# Designing a nanobody against the copper chaperone PCu(A)C

The target was the copper chaperone PCu(A)C from Uliginosibacterium.

Target sequence: MRKLGAALLLGLLANLAQAGEIKVSQPWAKGILESSRTTMAYMELFSEEEAVIVAASSPLANQVEMRDMQITFDGGPMRSVKVDSITLPARKRVQLTPVSEHFVLQGLKQAIKAGDKLPLILSVRMKNGETRELKLEVVTRGM

Starting nanobody, numbered sequentially along the chain: EVQLVESGGGVVQPGGSLRLSCVASRIDENGDAMAWYRQTPGNQRDWLATISIDGFALYADSVKGRFTVSRDNAKNTVYLQMNSLRPEDTALYYCRDLEFEYWGQGTLVTVSS

The predicted pose of the binder on its target:
Amino acid sequence: MRKLGAALLLGLLANLAQAGEIKVSQPWAKGILESSRTTMAYMELFSEEEAVIVAASSPLANQVEMRDMQITFDGGPMRSVKVDSITLPARKRVQLTPVSEHFVLQGLKQAIKAGDKLPLILSVRMKNGETRELKLEVVTRGM
Amino acid sequence: EVQLVESGGGVVQPGGSLRLSCVASRIDENGDAMAWYRQTPGNQRDWLATISIDGFALYADSVKGRFTVSRDNAKNTVYLQMNSLRPEDTALYYCRDLEFEYWGQGTLVTVSS
Repeated sequence: MRKLGAALLLGLLANLAQAGEIKVSQPWAKGILESSRTTMAYMELFSEEEAVIVAASSPLANQVEMRDMQITFDGGPMRSVKVDSITLPARKRVQLTPVSEHFVLQGLKQAIKAGDKLPLILSVRMKNGETRELKLEVVTRGM
Repeated sequence: EVQLVESGGGVVQPGGSLRLSCVASRIDENGDAMAWYRQTPGNQRDWLATISIDGFALYADSVKGRFTVSRDNAKNTVYLQMNSLRPEDTALYYCRDLEFEYWGQGTLVTVSS
């Protein structure tokens, strides 16, 4: 009787754990030397349901911007353009790369060497309107 | 400050090849996404190719299959290999850091018939 009750609770928790899950794969940034104050961060995201990244921050940076690489409508130069959000469509892989949507960490408070972990906090608005934080450890690469 | 210096331009016959180079002055501020553009007199600069620091490349349809962008991160250098050159490829060629919007001075390519 008691063991059967525990199994039912685990089943319910498993279902709740799947709702609104966002997976982040291979978050990385280029390492920077002491004179530089800016780096970019990249990753893959997968959200079970539609969600929107509405802000980003890091305790090691003064500011984190969201940007997108866009070709201008009339065929002019490709540009890095500030965006206010990054949409995560339900059950689709979103690749944040140097040539697409990405994060720019500005005013870094210290040098970030290859192998260091760079904390990045994403504020994500879920489909139900709840905002939650994703706390990431971005792996720094030597490049 | 970042400076970008293009080189490798010159005069070549139709069907010929050239390799352009773009060297950045500061490795730690260059160029997770770098691009090549060209400009003819009286026109805006046309995007040709983009290369990311991890080697992903994109091309404009007008040069796909003829031009190859590559990079050597250890030398802080981006290359544009141009094959099967045509008279309409005559232009001033620029490299650009897409994130910080730095431009080089350009290198001239002339394809004479």

No binding was measured; every structure and outcome here was computed by a predictive model.

## Around the target's Trp28 and Lys30

The first step was I53F, in the binder's CDR2 loop, where Ile53 rested against the target's Met143. The sequence containing I53F was predicted to bind about as tightly as the start, which remained the working design. Phe53 lay against the target's Trp28 instead, and binder Glu99 gained a backbone hydrogen bond to target Arg67. Trading one hydrophobic partner for another may have brought little net benefit.

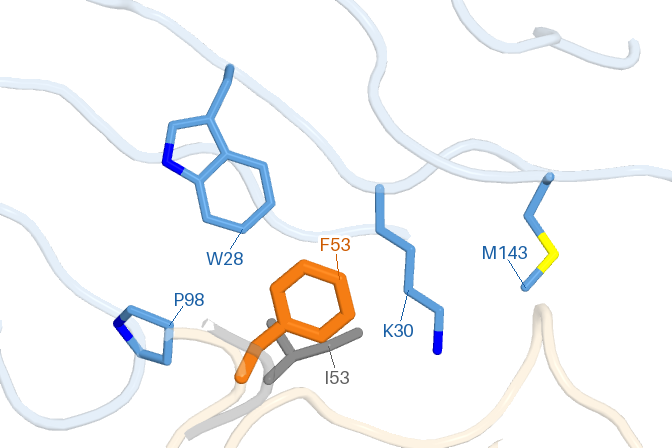
I53F near target Trp28, Lys30, Pro98 and Met143, with the old side chain gray, the new one orange and target residues blue. Each close-up shows one of several predicted models, with close polar atoms joined by dashes; the text follows the consensus of the predictions, so the two can differ.

Next came N30Q in CDR1, where binder Asn30 made a backbone hydrogen bond with the target's Lys30. For this variant, predicted affinity rose, and it became the working design. Gln30 kept that bond and binder Glu99 gained the backbone bond to target Arg67, while binder Asp32 and Ala33 left target Pro98. The Arg67 bond had also appeared in the neutral first step, so the contacts did not readily explain the gain.

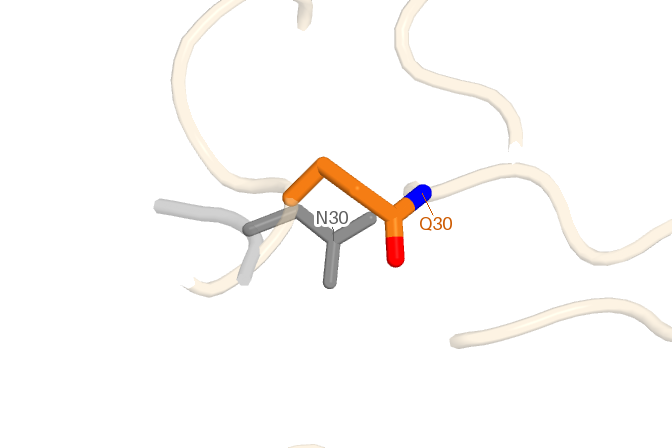
N30Q, with no target residue close enough to be drawn.

The third step combined I27T, Q30D and I53F. Binder Ile27 had no steady contact, Gln30 had its backbone bond to target Lys30, and Ile53 lay against target Lys30 and Met143. Per the model, binding moved upward, and all three replacements were carried forward.

Thr27 brushed the target's Ser35 and Ser36, and Asp30 grazed its Lys30, Ser36, Thr38 and Met40. Phe53 now spanned target Trp28, Lys30, Gly31 and Met143, with binder Asp54 also reaching Trp28. Binder Asp32 lost its salt bridge to Lys30 and its contact with Met40, but nestled against Lys30 and Pro98. A broad aromatic ring plausibly suited this patch, although I53F alone had been neutral earlier and no single replacement could take the credit.

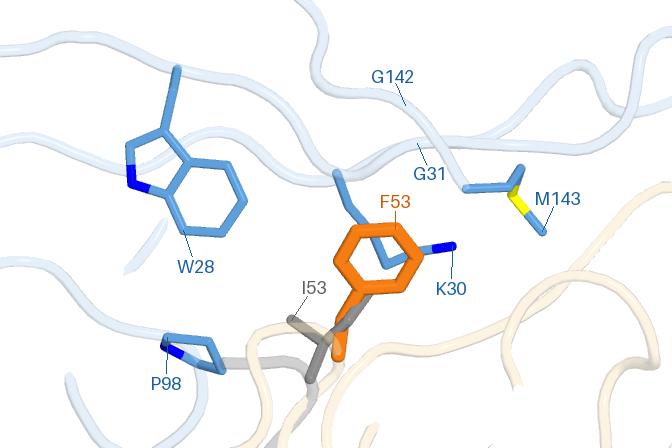
I53F among target Trp28, Lys30, Gly31, Pro98, Gly142 and Met143.

## The loops near the target's Thr38

The following step, F100W, enlarged a CDR3 ring that sat against the target's Thr38. The predicted outcome for engagement of the target was a loss, and Phe100 stayed. Trp100 had moved from Thr38 to target Arg67 and Val104, and binder Glu101 pressed on target Arg79. The larger ring may have fitted poorly beside Thr38, and its new contacts evidently did not compensate.

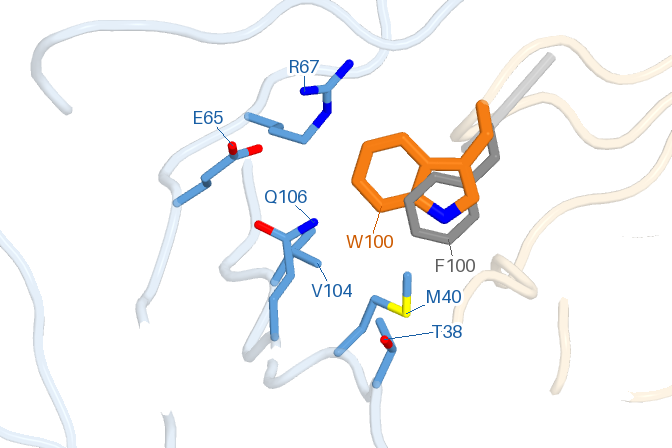
F100W with target Thr38, Met40, Glu65, Arg67, Val104 and Gln106.

D30N restored the starting residue where binder Asp30 lightly touched target Lys30, Ser36, Thr38 and Met40. Placed in the working design, it shifted predicted binding very unfavorably and was dropped.

The binder's pose moved, and Asn30 only grazed Lys30. Binder Glu29 formed a salt bridge with target Arg37, but binder Arg26 also came close to that positive charge. Binder Asp32 regained target Met40, while Phe53 lost target Gly31 and framework Asn73 lost target Met143. Asn and Asp are nearly the same size, so the negative charge probably helped position the loop. That need may have been specific to this design, since earlier ones had docked with Asn or Gln there.

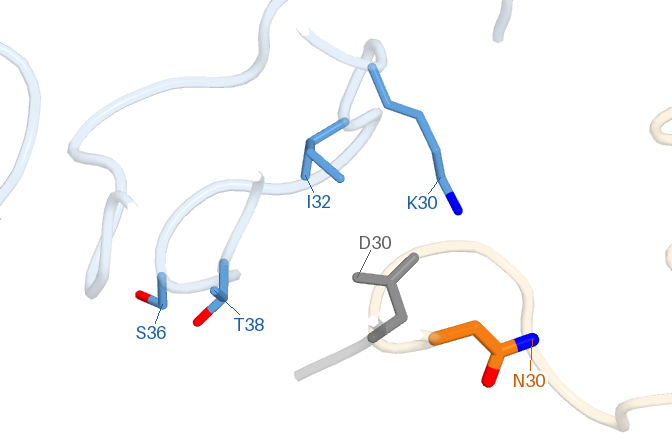
D30N beside target Lys30, Ile32, Ser36 and Thr38.

The next step joined F53K, L58A and F100L. Binder Phe53 covered the target's Trp28 patch, Leu58 had no lasting contact, and Phe100 touched target Thr38. This sequence was predicted to bind far more loosely and was set aside. The model could not place it with confidence, so there were no new contacts to read. Losing two aromatic rings and putting a positive charge near target Lys30 were both plausible causes.

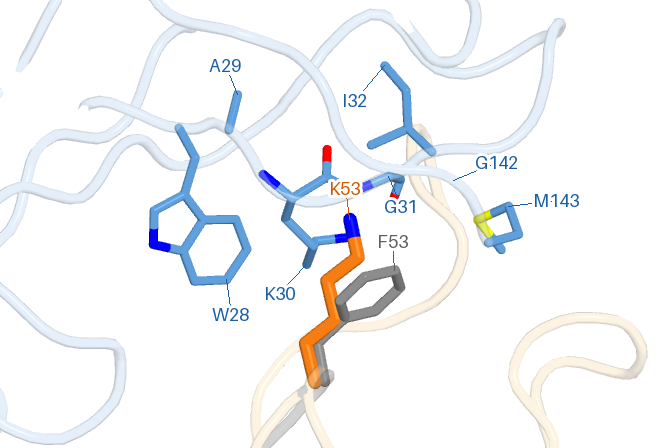
F53K, laid onto the earlier pose, with target Trp28, Ala29, Lys30, Gly31, Ile32, Gly142 and Met143.

## CDR1 against the target's Tyr42

D32Y replaced binder Asp32, which lay against target Lys30, Tyr42 and Pro98 and hydrogen-bonded to Tyr42. Predicted affinity fell steeply, and Asp32 was kept. No reliable pose emerged. A small carboxylate can accept a hydrogen bond from tyrosine and complement a nearby lysine, whereas a bulky, neutral ring probably could not do the same job in that space.

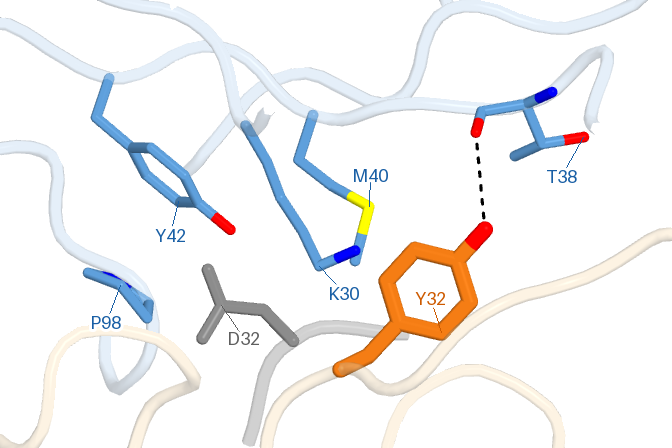
D32Y with target Lys30, Thr38, Met40, Tyr42 and Pro98.

D32K put a long, positive side chain in place of the same Tyr42-bonded aspartate. Modelled binding moved sharply downward, with no trustworthy docking, and the working design stood. Lysine cannot accept that hydrogen bond and would probably be repelled by the target's Lys30.

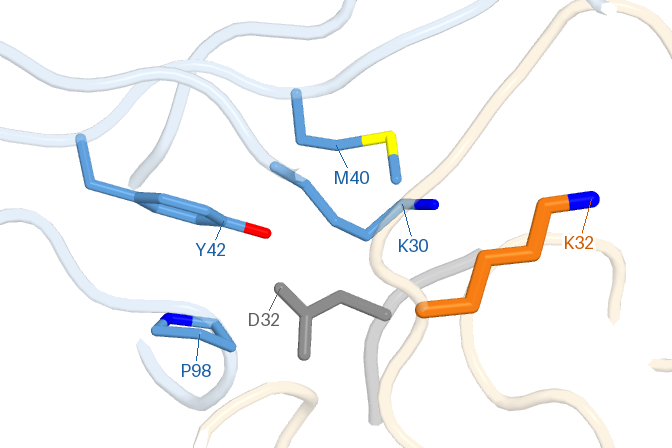
D32K, overlaid on the earlier pose, near target Lys30, Met40, Tyr42 and Pro98.

Then D28W, D32Q and E101Q were made together. Binder Asp28 had a backbone hydrogen bond with target Thr38, Asp32 held Tyr42, and Glu101 skimmed target Arg79 and Ser80. The predicted outcome was a large loss, and none was retained. The pose was again uncertain. Three negative charges had been removed opposite a surface bearing lysine and arginine, which may have mattered, but their effects could not be separated.

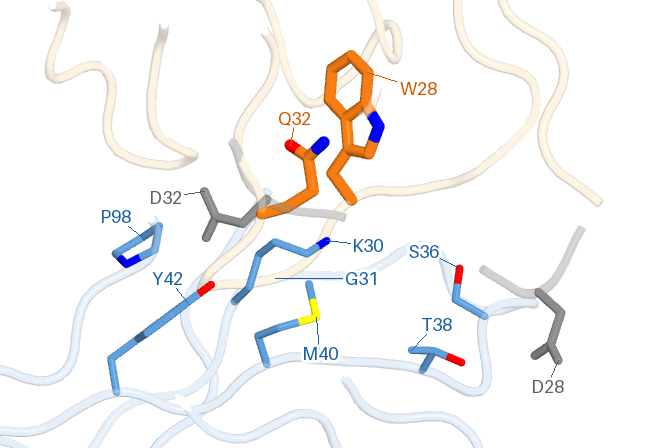
D32Q and D28W, laid onto the earlier pose, with target Lys30, Gly31, Ser36, Thr38, Met40, Tyr42 and Pro98.

## The acidic residues of the three loops

Another step combined T27I, D30N and E99F. Binder Thr27 and Asp30 made only light contacts around target Ser36. Glu99, in CDR3, formed a salt bridge and a backbone hydrogen bond with target Arg67, hydrogen-bonded to Ser80 and His102, and leaned on His102. The trio shifted predicted binding very unfavorably, left no credible pose and was discarded. Phenylalanine could not supply Glu99's polar side-chain bonds, but D30N had been very costly alone and might have sufficed to explain the result.

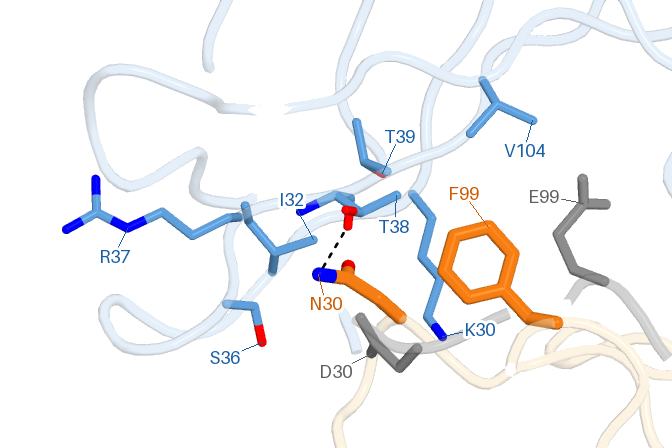
E99F and D30N with target Lys30, Ile32, Ser36, Arg37, Thr38, Thr39 and Val104.

D28H changed only the binder aspartate that had a backbone hydrogen bond with target Thr38. The sequence containing it was predicted to bind much more loosely, so Asp28 stayed. The model found no dependable placement. A backbone bond did not by itself explain such sensitivity; the aspartate may have shaped CDR1 or complemented the target's nearby Arg37.

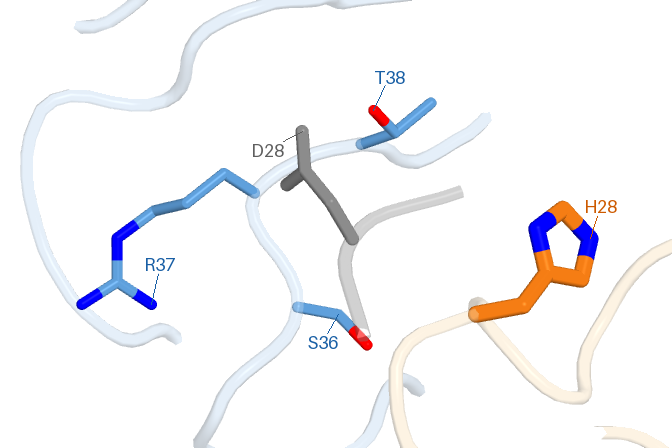
D28H, overlaid on the earlier pose, beside target Ser36, Arg37 and Thr38.

T50Y, D54W and E99H followed. Binder Thr50 just reached target Met78, Asp54 rested on target Trp28, and Glu99 linked target Arg67, Ser80 and His102. For this variant, predicted affinity fell far below that of the working design, which was kept. No pose could be trusted. Histidine would have given up the salt bridge, and two large rings may have crowded CDR2.

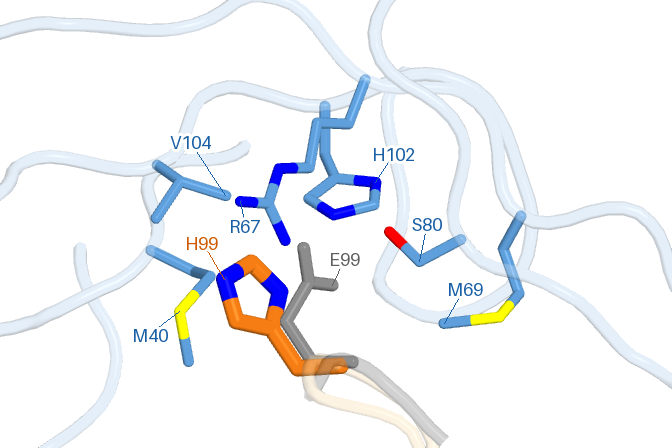
E99H, laid onto the earlier pose, among target Met40, Arg67, Met69, Ser80, His102 and Val104.

D32R returned to the binder aspartate between target Lys30, Tyr42 and Pro98. Per the model, binding moved far downward, without a convincing pose, and the replacement was dropped. Like Tyr, Lys and Gln before it, Arg was larger than Asp and lacked its negative charge, so size, charge or both could have been responsible.

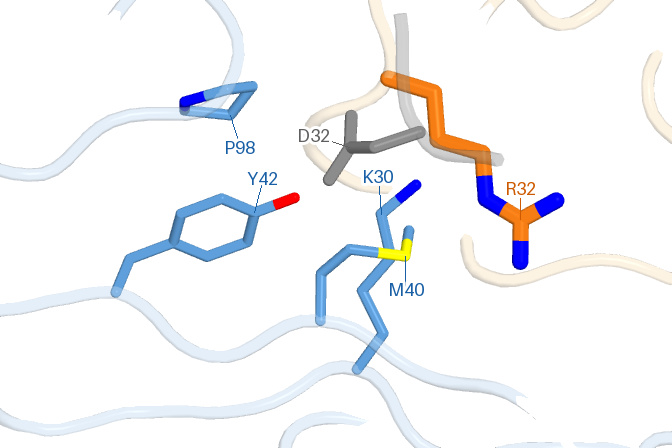
D32R with target Lys30, Met40, Tyr42 and Pro98.

The next step brought D28K, D30P and L98V. Binder Asp28 had its backbone bond with target Thr38, Asp30 grazed the area around target Lys30, and Leu98 lay against target Met69 and Met78. The predicted outcome was a severe loss, and the working design stood. The binder could not be reliably positioned. Both aspartates had already proved sensitive to single replacements, so the effect of shortening Leu98 remained unknown.

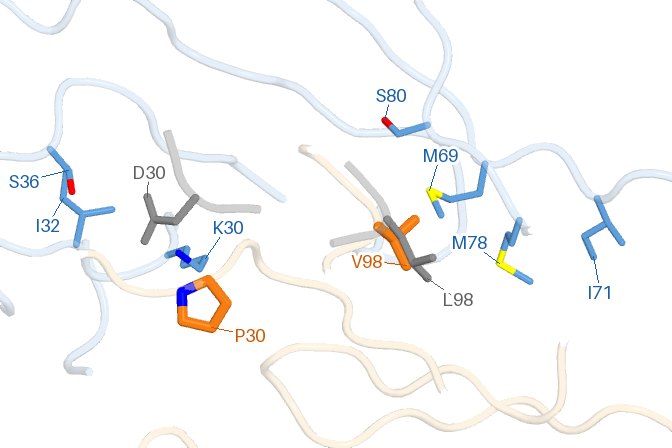
L98V and D30P with target Lys30, Ile32, Ser36, Met69, Ile71, Met78 and Ser80.

## CDR2 and the target's Pro98

A57T altered a CDR2 residue with no steady target contact. Placed in the working design, it shifted predicted binding favorably and was carried forward. Thr57 made no steady contact either, so the interface offered no direct explanation. Threonine's branched side chain may have steadied the loop beside binder Phe56, which touched target Val99.

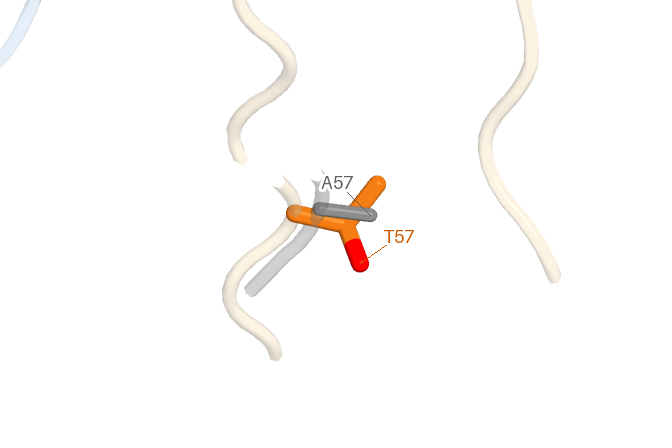
A57T, with no target residue near enough to be drawn.

S52A, F53R and E99K came next. Binder Ser52 sat against target Pro98, Phe53 covered the Trp28 patch, and Glu99 kept its polar network while also touching target Val104. This sequence was predicted to bind far more loosely and was not adopted. Its pose was unresolved. New positive charges facing target Lys30 and Arg67 were likely liabilities, though neither was tested alone.

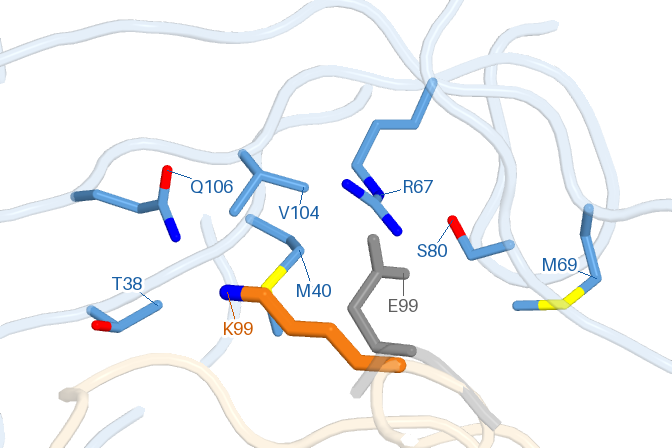
E99K, overlaid on the earlier pose, with target Thr38, Met40, Arg67, Met69, Ser80, Val104 and Gln106.

S52R lengthened the small binder residue resting on target Pro98. Predicted affinity fell sharply, and Ser52 was retained. No confident placement was found, perhaps because arginine had no room where CDR2 approached the target so closely.

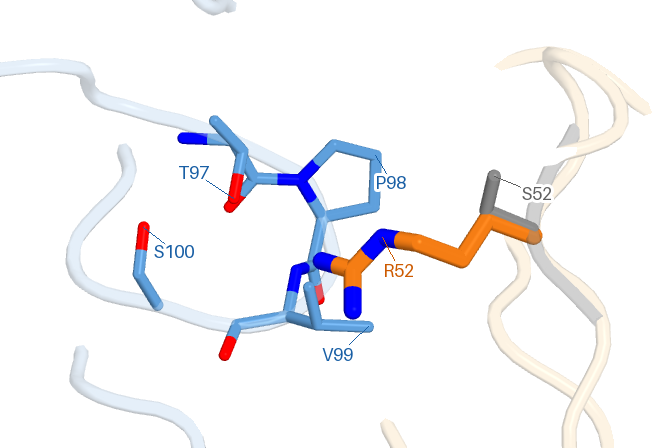
S52R, laid onto the earlier pose, beside target Thr97, Pro98, Val99 and Ser100.

## The interface as a whole

The best design carried I27T, N30D, I53F and A57T. It had a confidently modelled interface and was predicted to bind far better than the start.

Its sequence: EVQLVESGGGVVQPGGSLRLSCVASRTDEDGDAMAWYRQTPGNQRDWLATISFDGFTLYADSVKGRFTVSRDNAKNTVYLQMNSLRPEDTALYYCRDLEFEYWGQGTLVTVSS

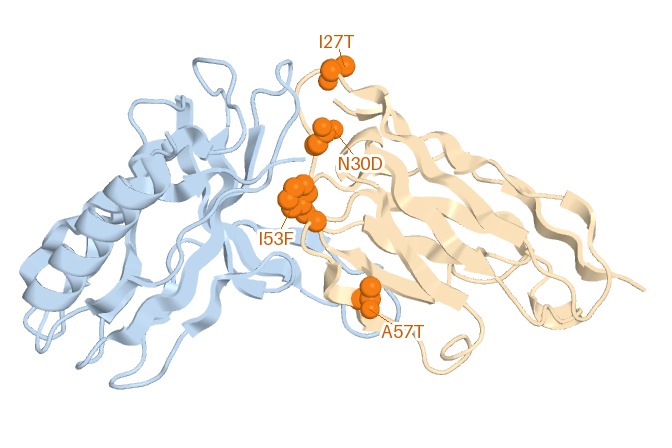
The final complex, with the target pale blue, the binder pale orange and side chains that differ from the start as orange spheres.

The predictions favored small acidic residues in CDR1: Asp32 bonded to the target's Tyr42 beside Lys30, and Asp28 and Asp30 near its Ser36 to Thr38 stretch. In the final model, Asp28's backbone paired with that of target Arg37. Single replacements supported all three aspartates.

In CDR2, the predictions favored a small residue at 52 against target Pro98, Phe53 across target Trp28, Lys30, Gly31 and Met143, and Thr57 away from the contact surface. The Phe53 gain appeared only alongside Thr27 and Asp30.

In CDR3, the favored design kept an acidic Glu99 facing target Arg67, Ser80 and His102, a hydrophobic Leu98 on target Met69 and Met78, and Phe rather than Trp at 100 against target Thr38. Positions 98 and 99 were changed only in combinations, so their importance rested mainly on their contacts.

Overall, the predictions argued against removing those acidic side chains, placing positive charges opposite the target's Lys30 or Arg67, and adding bulk at binder positions 32, 52 or 100.